The target is isopentenyl-diphosphate delta-isomerase from Bacteroidota.

Target sequence: MENLKDIILVDENDQPIGTGEKLDVHRKALMHRAFSVIVFDSEGKMLLQRRALSKYHSPGLWTNACCSHPRPGEDTLSAALRRLNEELGFQCHLHYHGRFHYIAPFDNGLTENEIDHVFSGIYNGEVPFNSNEVAEIMWVDGLTLRSWMKDKPEEFTVWFRIIYDRIAQFYPLKINLDFNVVG

Starting minibinder: NSLTPKEIEKEIKELLKKLMKLAKEKKLTKEEIDLIDIFRILKGISKLLGYDPEKGEKLIEEGKKLIKKLEKK

Modelled complex:
């Protein structure tokens, strides 16, 4: 029987090498596959969520639209679409922007060691979020987010701060970009 | 010769207006629609970067290239 909390262990080339239980993986800092979804509206505001206070990881902190892990055997785009719908109640077309590896301690005793696959999309509708996972949402203007991140970075998840710091590296501002096939 | 952040914002908004007009007037492929979506995402990113002149001027150049490509359809 598949454990729905199992995630995919990977090597430095994002090749699957096994599976592990989510909490154990984070306690042991095992390298695993993950994804992040960044959503903008048509005016360029970014969708943020505040994690529910009941969440084990980084409760009550602000982050991008969705961050999670594919299940064993699940392709990463499919997992991103599934979790976006489960947490925020909507679907939108997602574009892949690449991956990066990072290691960062978070919460007491946990460490992210992950290859994170970055997606983004445009959405303008209502966000009927799942209140069991999400405490609230906000559409934030880019200049406001820039000031907020500078002034109070501790209000954001560690992984969103890392993505934010590297955002120009993921978005080289070139229209005819060579997109990698989502693996 | 560098544009100010306010000028960059104005230029990017005008380019997006032109792209959306082309999208309504032309039969675009899924790939071409995706390029417009990418431009909209990059507009949001440019704003997060404070409409930095170096990055913002590059996005303006890319938007102009995309418009020229779509106008020839």
């Amino acid at each position: 029987m598949e454990n729905l909390k199992d995630i995919i262990l990977v090597d430095e080339n994002d090749q699957p090498i096994g599976t592990g239980e989510k909490l154990d993986v984070h306690r042991k800092a095992l390298m695993h596959r993950a994804f992040s979804v960044i959503v903008f509206d048509s005016e360029g505001k970014m969708l943020l969520q505040r994690r529910a206070l009941s969440k084990y990881h980084s409760p009550g902190l602000w982050t991008n639209a969705c961050c999670s892990h594919p299940r064993p055997g699940e392709d990463t785009l499919s997992a991103a679409l599934r979790r976006l719908n489960e947490e925020l109640g909507f679907q939108c077309h997602l574009h892949y922007h690449g991956r990066f590896h990072y290691i960062a301690p978070f919460d007491n005793g946990l460490t992210e060691n992950e290859i994170d696959h970055v997606f983004s999309g445009i959405y303008n509708g209502e966000v009927p979020f799942n209140s069991n996972e999400v405490a609230e949402i906000m559409w934030v203007d880019g200049l406001t987010l820039r000031s907020w991140m500078k002034d109070k970075p501790e209000e954001f998840t560690v992984w969103f701060r890392i993505i934010y710091d590297r955002i120009a590296q993921f978005y080289p501002l070139k229209i005819n970009l060579d997109f990698n096939v989502v693996g | 010769n560098s544009l100010t952040p306010k000028e960059i914002e104005k230029e990017i908004k005008e380019l997006l207006k032109k792209l959306m007009k082309l999208a309504k007037e032309k039969k675009l492929t899924k790939e071409e629609i995706d390029l417009i979506d990418i431009f909209r995402i990059l507009k949001g990113i440019s704003k997060l970067l404070g409409y930095d002149p170096e990055k913002g001027e590059k996005l303006i150049e890319e938007g102009k290239k995309l418009i020229k490509k779509l106008e020839k359809k």

However plausible they look, the structures and binding effects here are computed, not measured.

R40->I with L42->G: probably a better binder, by prediction. Both swaps sit on binder helix 2. Isoleucine gives up arginine's hydrogen bond to target S42 but rests against that residue and I122. Glycine sheds leucine's packing against target Y171, L173 and I175, and only grazes Y171 and P172. Less bulk may help the helix settle, though neither swap is tested alone. This candidate becomes the reference, the design that further swaps are made on and compared with.

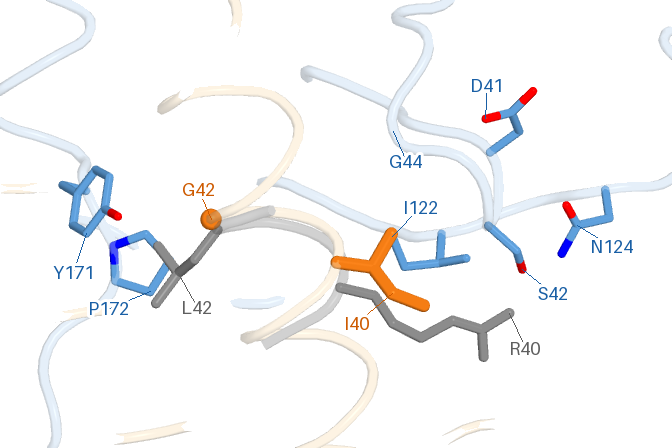
R40->I and L42->G near target S42, I122 and Y171, with old side chains gray, new ones orange and target residues blue. The close-ups each come from a single predicted structure, whose polar contacts are dashed; the description keeps to bonds found in a majority of the models.

The model suggests that G44->T with E62->Y leaves affinity far lower than before. On helix 2, threonine presses against target F40 and G44, which glycine only brushes, and hydrogen-bonds to the latter's backbone. On helix 3, tyrosine loses glutamate's contact with target K174 and scarcely reaches F179. One possibility is that branched threonine crowds a spot with room only for glycine. The reference stands.

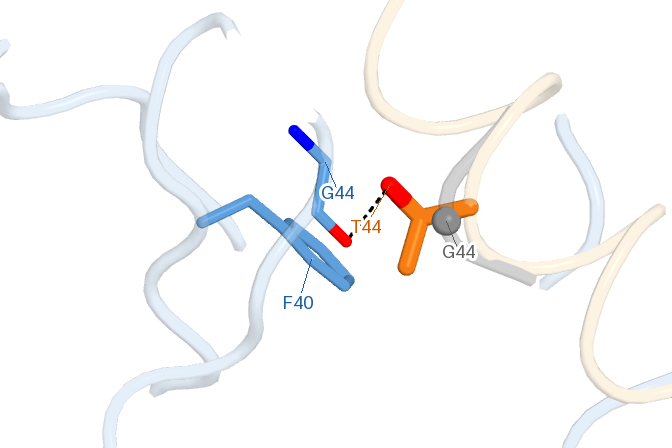
Binder G44->T beside target F40 and G44.

Summary for K43->R with K47->A: a predicted improvement. Arginine keeps the hydrogen bond from helix 2 to the backbone of target E43. A turn along, alanine touches only target G142, giving up L143 and a salt bridge to D141. Exposed salt bridges often repay little of the cost of ordering a flexible lysine, which may be why this one seems expendable. Both swaps join the reference.

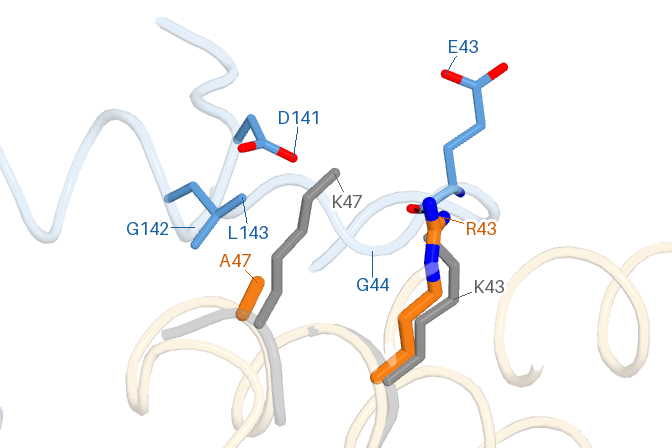
K43->R and K47->A near target E43, D141 and G142.

L16->I with I40->R: probably a neutral change in computed binding. Binder position 16, on helix 1, loses a faint contact with target S42, while the restored arginine lies against target I122 alone. That arginine returns at no apparent cost hints that L42->G mattered more in the first candidate. Neither swap is kept.

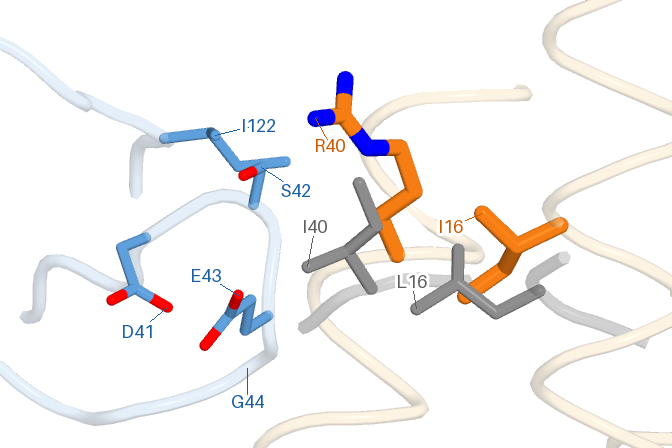
I40->R and L16->I near target S42 and I122.

The model suggests that I40->N with R43->K lowers affinity. Asparagine still meets target S42 and I122, and lysine still bonds to the backbone of target E43, so the contacts do not explain the drop. A short polar amide may be costly to strip of water beside an isoleucine. The reference is unchanged.

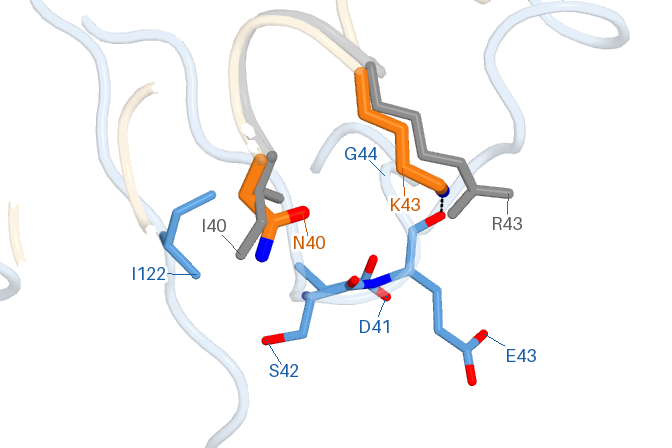
I40->N and R43->K near target S42, E43 and I122.

Summary for D37->F with L49->Q: a large predicted setback. In the reference, binder D37 hydrogen-bonds to target H95 and touches I122, while binder L49, at the end of helix 2, nestles against target I167, A168 and Y171. The candidate cannot be placed reliably, so its contacts are unknown. Losing the polar bond, making a hydrophobic contact polar, or both could be responsible. Both swaps are dropped.

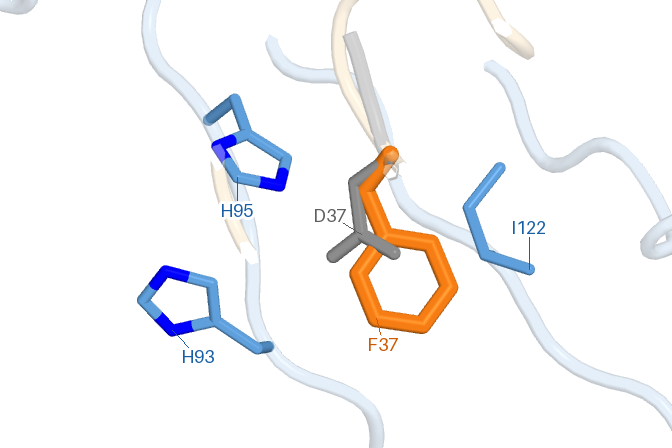
D37->F, laid onto the reference's pose, near target H93, H95 and I122.

L48->Y with G50->Q: probably a much worse binder, as modelled. Tyrosine keeps leucine's neighbors, target G142, L145, Y164 and I167, but the binder backbone there loses its hydrogen bonds to target R146 and Y164. Glutamine, in the loop after helix 2, leans on target R146, which glycine hardly reaches. The larger ring may push the helix end out of position. The reference stays.

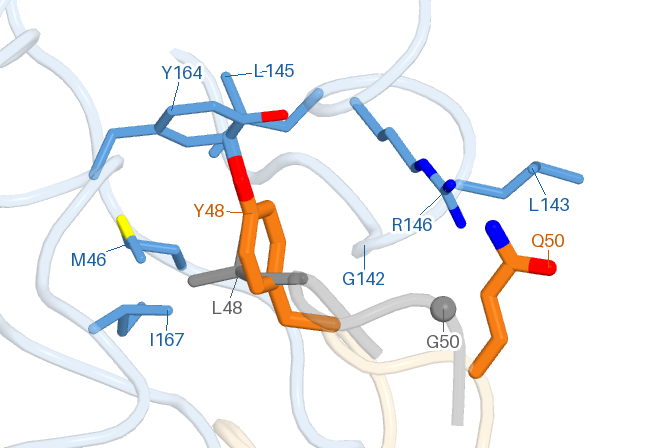
L48->Y and G50->Q among target L145, R146, Y164 and I167.

The model suggests that I38->N with L49->Y leaves affinity far below that of the reference. Asparagine loses isoleucine's hold on target P172 and I175, making only glancing contacts from helix 2. Tyrosine keeps target I167 and A168 and bonds to the latter's backbone, but loses Y171. The new bond apparently cannot make up for the lost hydrophobic packing, and the candidate is set aside.

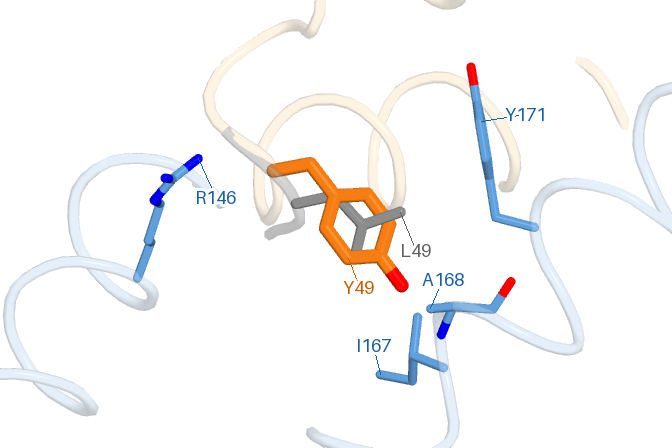
L49->Y near target I167, A168 and Y171.

Summary for I40->L with R43->K: a neutral change in predicted binding. Leucine covers target S42 and I122 as isoleucine does, and lysine retains the bond to the backbone of target E43. This candidate differs from the one carrying I40->N only at binder position 40, so leucine appears to suit that site better than asparagine. The reference keeps I40 and R43.

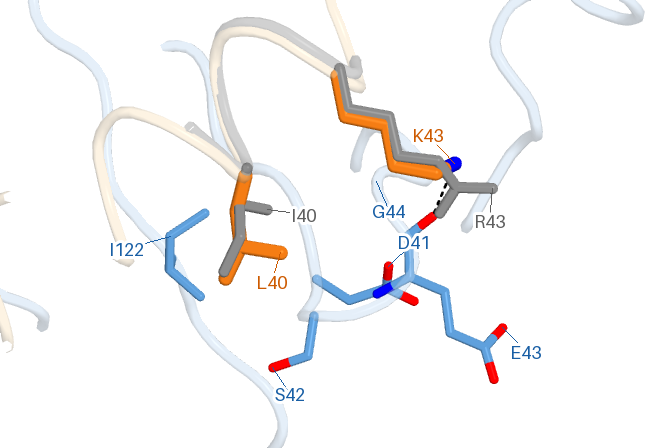
I40->L and R43->K beside target S42, E43 and I122.

I41->Y with A47->L: probably a worse binder, by prediction. In the middle of helix 2, I41 fits among target F40, H95, S120 and I122. Tyrosine trades H95 and I122 for target H97, F170 and P172, bonding to the backbone of F170. Leucine touches target G44 where alanine touches G142. Either larger side chain may be reaching past the spot that the smaller one fills. Neither is carried forward.

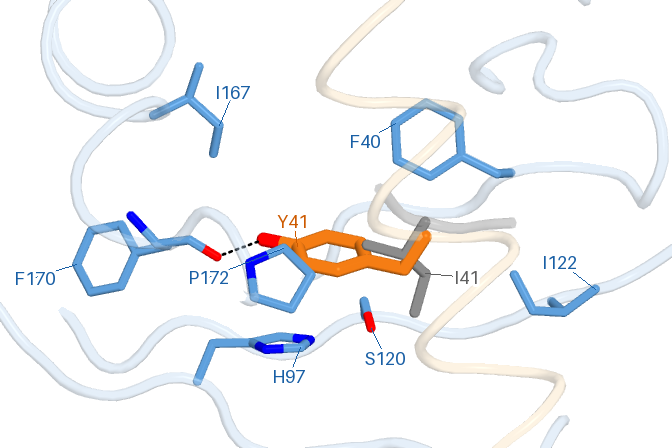
I41->Y among target F40, H97, I122 and F170.

The model suggests that L48->I with E62->D leaves affinity about where it was. Isoleucine preserves leucine's packing and the backbone bond to target R146, though not the one to Y164, so a similarly sized aliphatic group seems acceptable. The shorter aspartate loses glutamate's contact and hydrogen bond with target I175, at little evident cost. The reference holds.

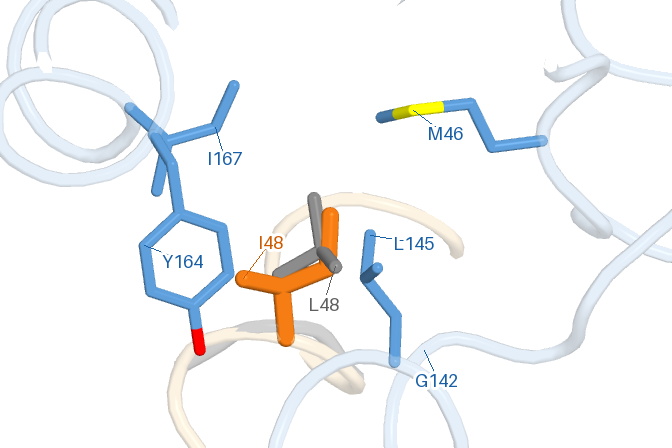
L48->I near target L145, Y164 and I167.

Summary for L16->S with E62->F: a predicted improvement. Serine loses leucine's light touch on target S42 and makes no lasting contact. Phenylalanine gives up the bond to the backbone of target I175 and only skims F179. Elsewhere, binder I45 gains packing against target F40, which could reflect a small shift in seating, but the swapped residues' own contacts do not explain the gain. Both swaps enter the reference.

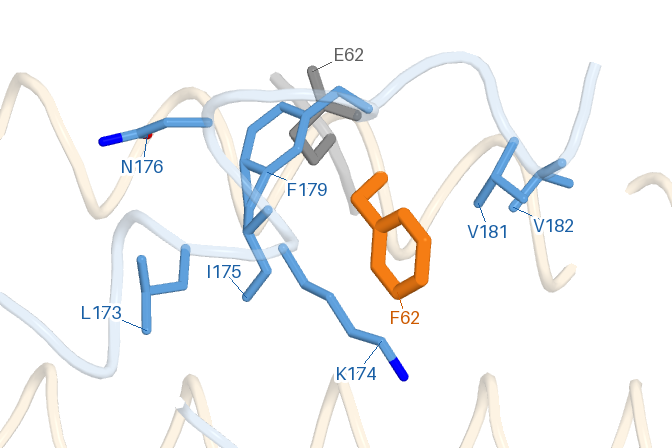
E62->F near target I175 and F179.

D37->I with G42->F: probably a worse binder, as computed. Isoleucine stays against target H95 and I122, but its side chain cannot hydrogen-bond to the histidine. Phenylalanine adds packing with target F170, Y171 and P172, while binder S46 loses its bond to that tyrosine. The extra hydrophobic contact seems not to offset the lost polar bonds, and the reference remains.

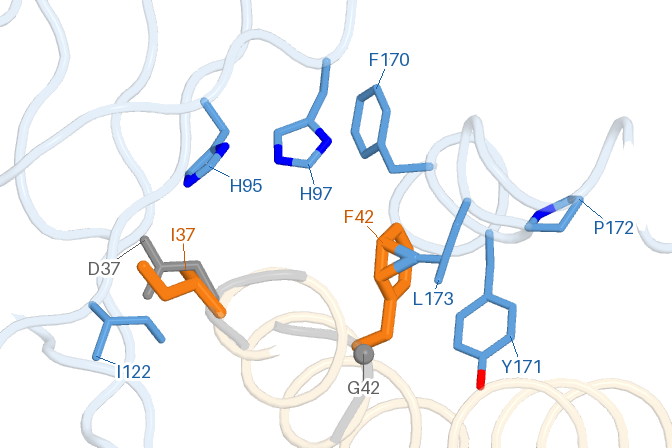
D37->I and G42->F near target H95, F170, Y171 and P172.

The model suggests that I45->F with G50->W leaves affinity lower than before. Phenylalanine keeps target F40, I167 and Y171 and adds H97, F170 and P172, while tryptophan lies against target R146. However, binder D34, I41 and A47 each lose a contact, as if the added bulk props helix 2 away from the surface. Neither swap is adopted.

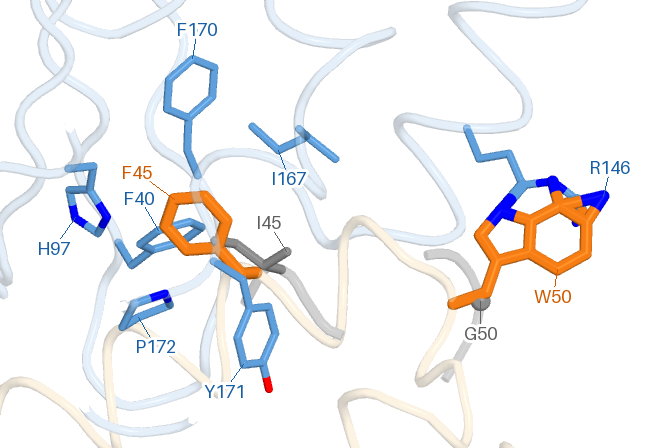
I45->F and G50->W near target F40, R146 and Y171.

Summary for A47->E with L48->Y: a large predicted setback. Glutamate keeps alanine's contact with target G142 and bonds to its backbone, but brings a negative charge close to target D141. Tyrosine adds target M46 to leucine's contacts, while binder I45, L49 and Y51 each lose some packing. Repulsion and crowding may both contribute, and the candidate is not kept.

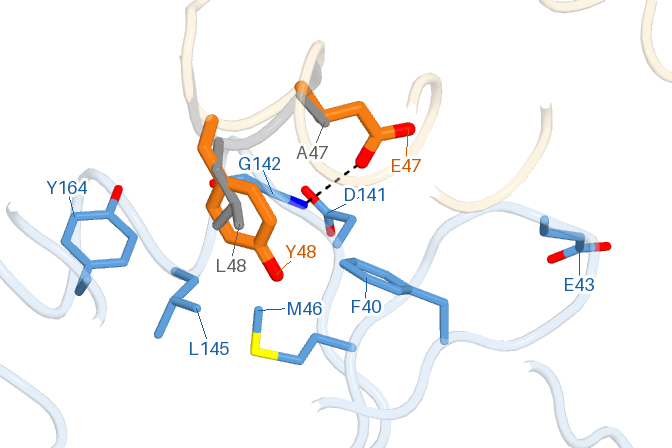
A47->E and L48->Y near target M46, D141, G142 and Y164.

D37->I with L49->A: probably a much worse binder, by prediction. Isoleucine again forfeits the hydrogen bond to target H95. Alanine falls short of target I167 and A168 and merely brushes R146. The drop is steeper than when D37->I accompanies G42->F, which suggests that leucine's packing matters in its own right. The reference is retained.

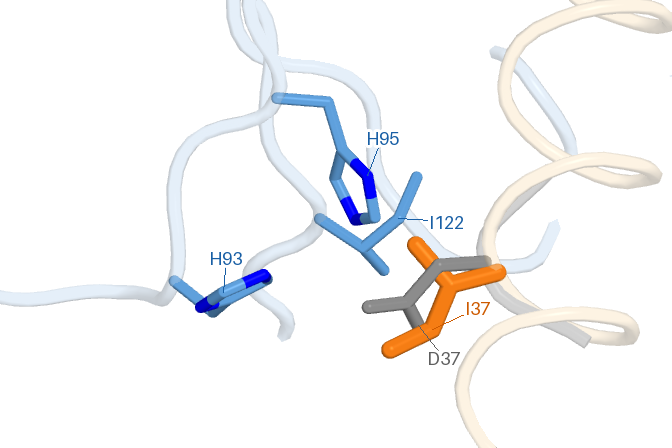
D37->I beside target H93, H95 and I122.

The best design overall carries L16->S, R40->I, L42->G, K43->R, K47->A and E62->F. It is predicted to bind far better than the starting design, with a confidently modelled interface.

Final sequence: NSLTPKEIEKEIKELSKKLMKLAKEKKLTKEEIDLIDIFIIGRGISALLGYDPEKGEKLIEFGKKLIKKLEKK

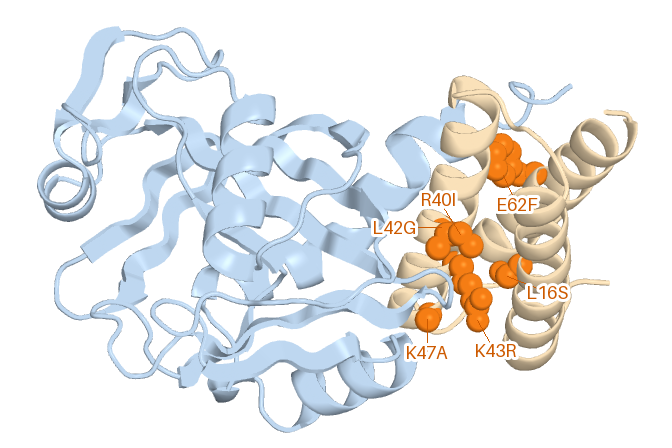
The final complex, with the target pale blue, the binder pale orange and side chains that differ from the start as orange spheres.

The predictions favor an interface carried by medium-sized aliphatic side chains along binder helix 2. Binder I38 meets target I175, binder I41 and I45 flank target F40, and binder L48 and L49 cover the patch around target Y164, I167 and A168. Isoleucine also appears to serve at position 48. Around this core, the favored design hydrogen-bonds through D34, D37, R43 and S46 to target H93, H95, the E43 backbone and Y171, respectively. It keeps binder positions 42, 44 and 47 small, while position 40 seems to accept isoleucine, leucine or arginine more readily than asparagine. Binder S16 and F62 are favored as a pair, for no clear structural reason.

Because the swaps come in pairs, blame for any single one is tentative. Still, the predictions argue against aromatic rings at binder positions 41, 42, 45, 48 and 49, polar residues at 38 and 49, alanine at 49, bulk at 44 or 50, replacing D37, and placing a negative charge beside target D141. On this surface, they favor side chains that fit the available space over those that simply touch more of it.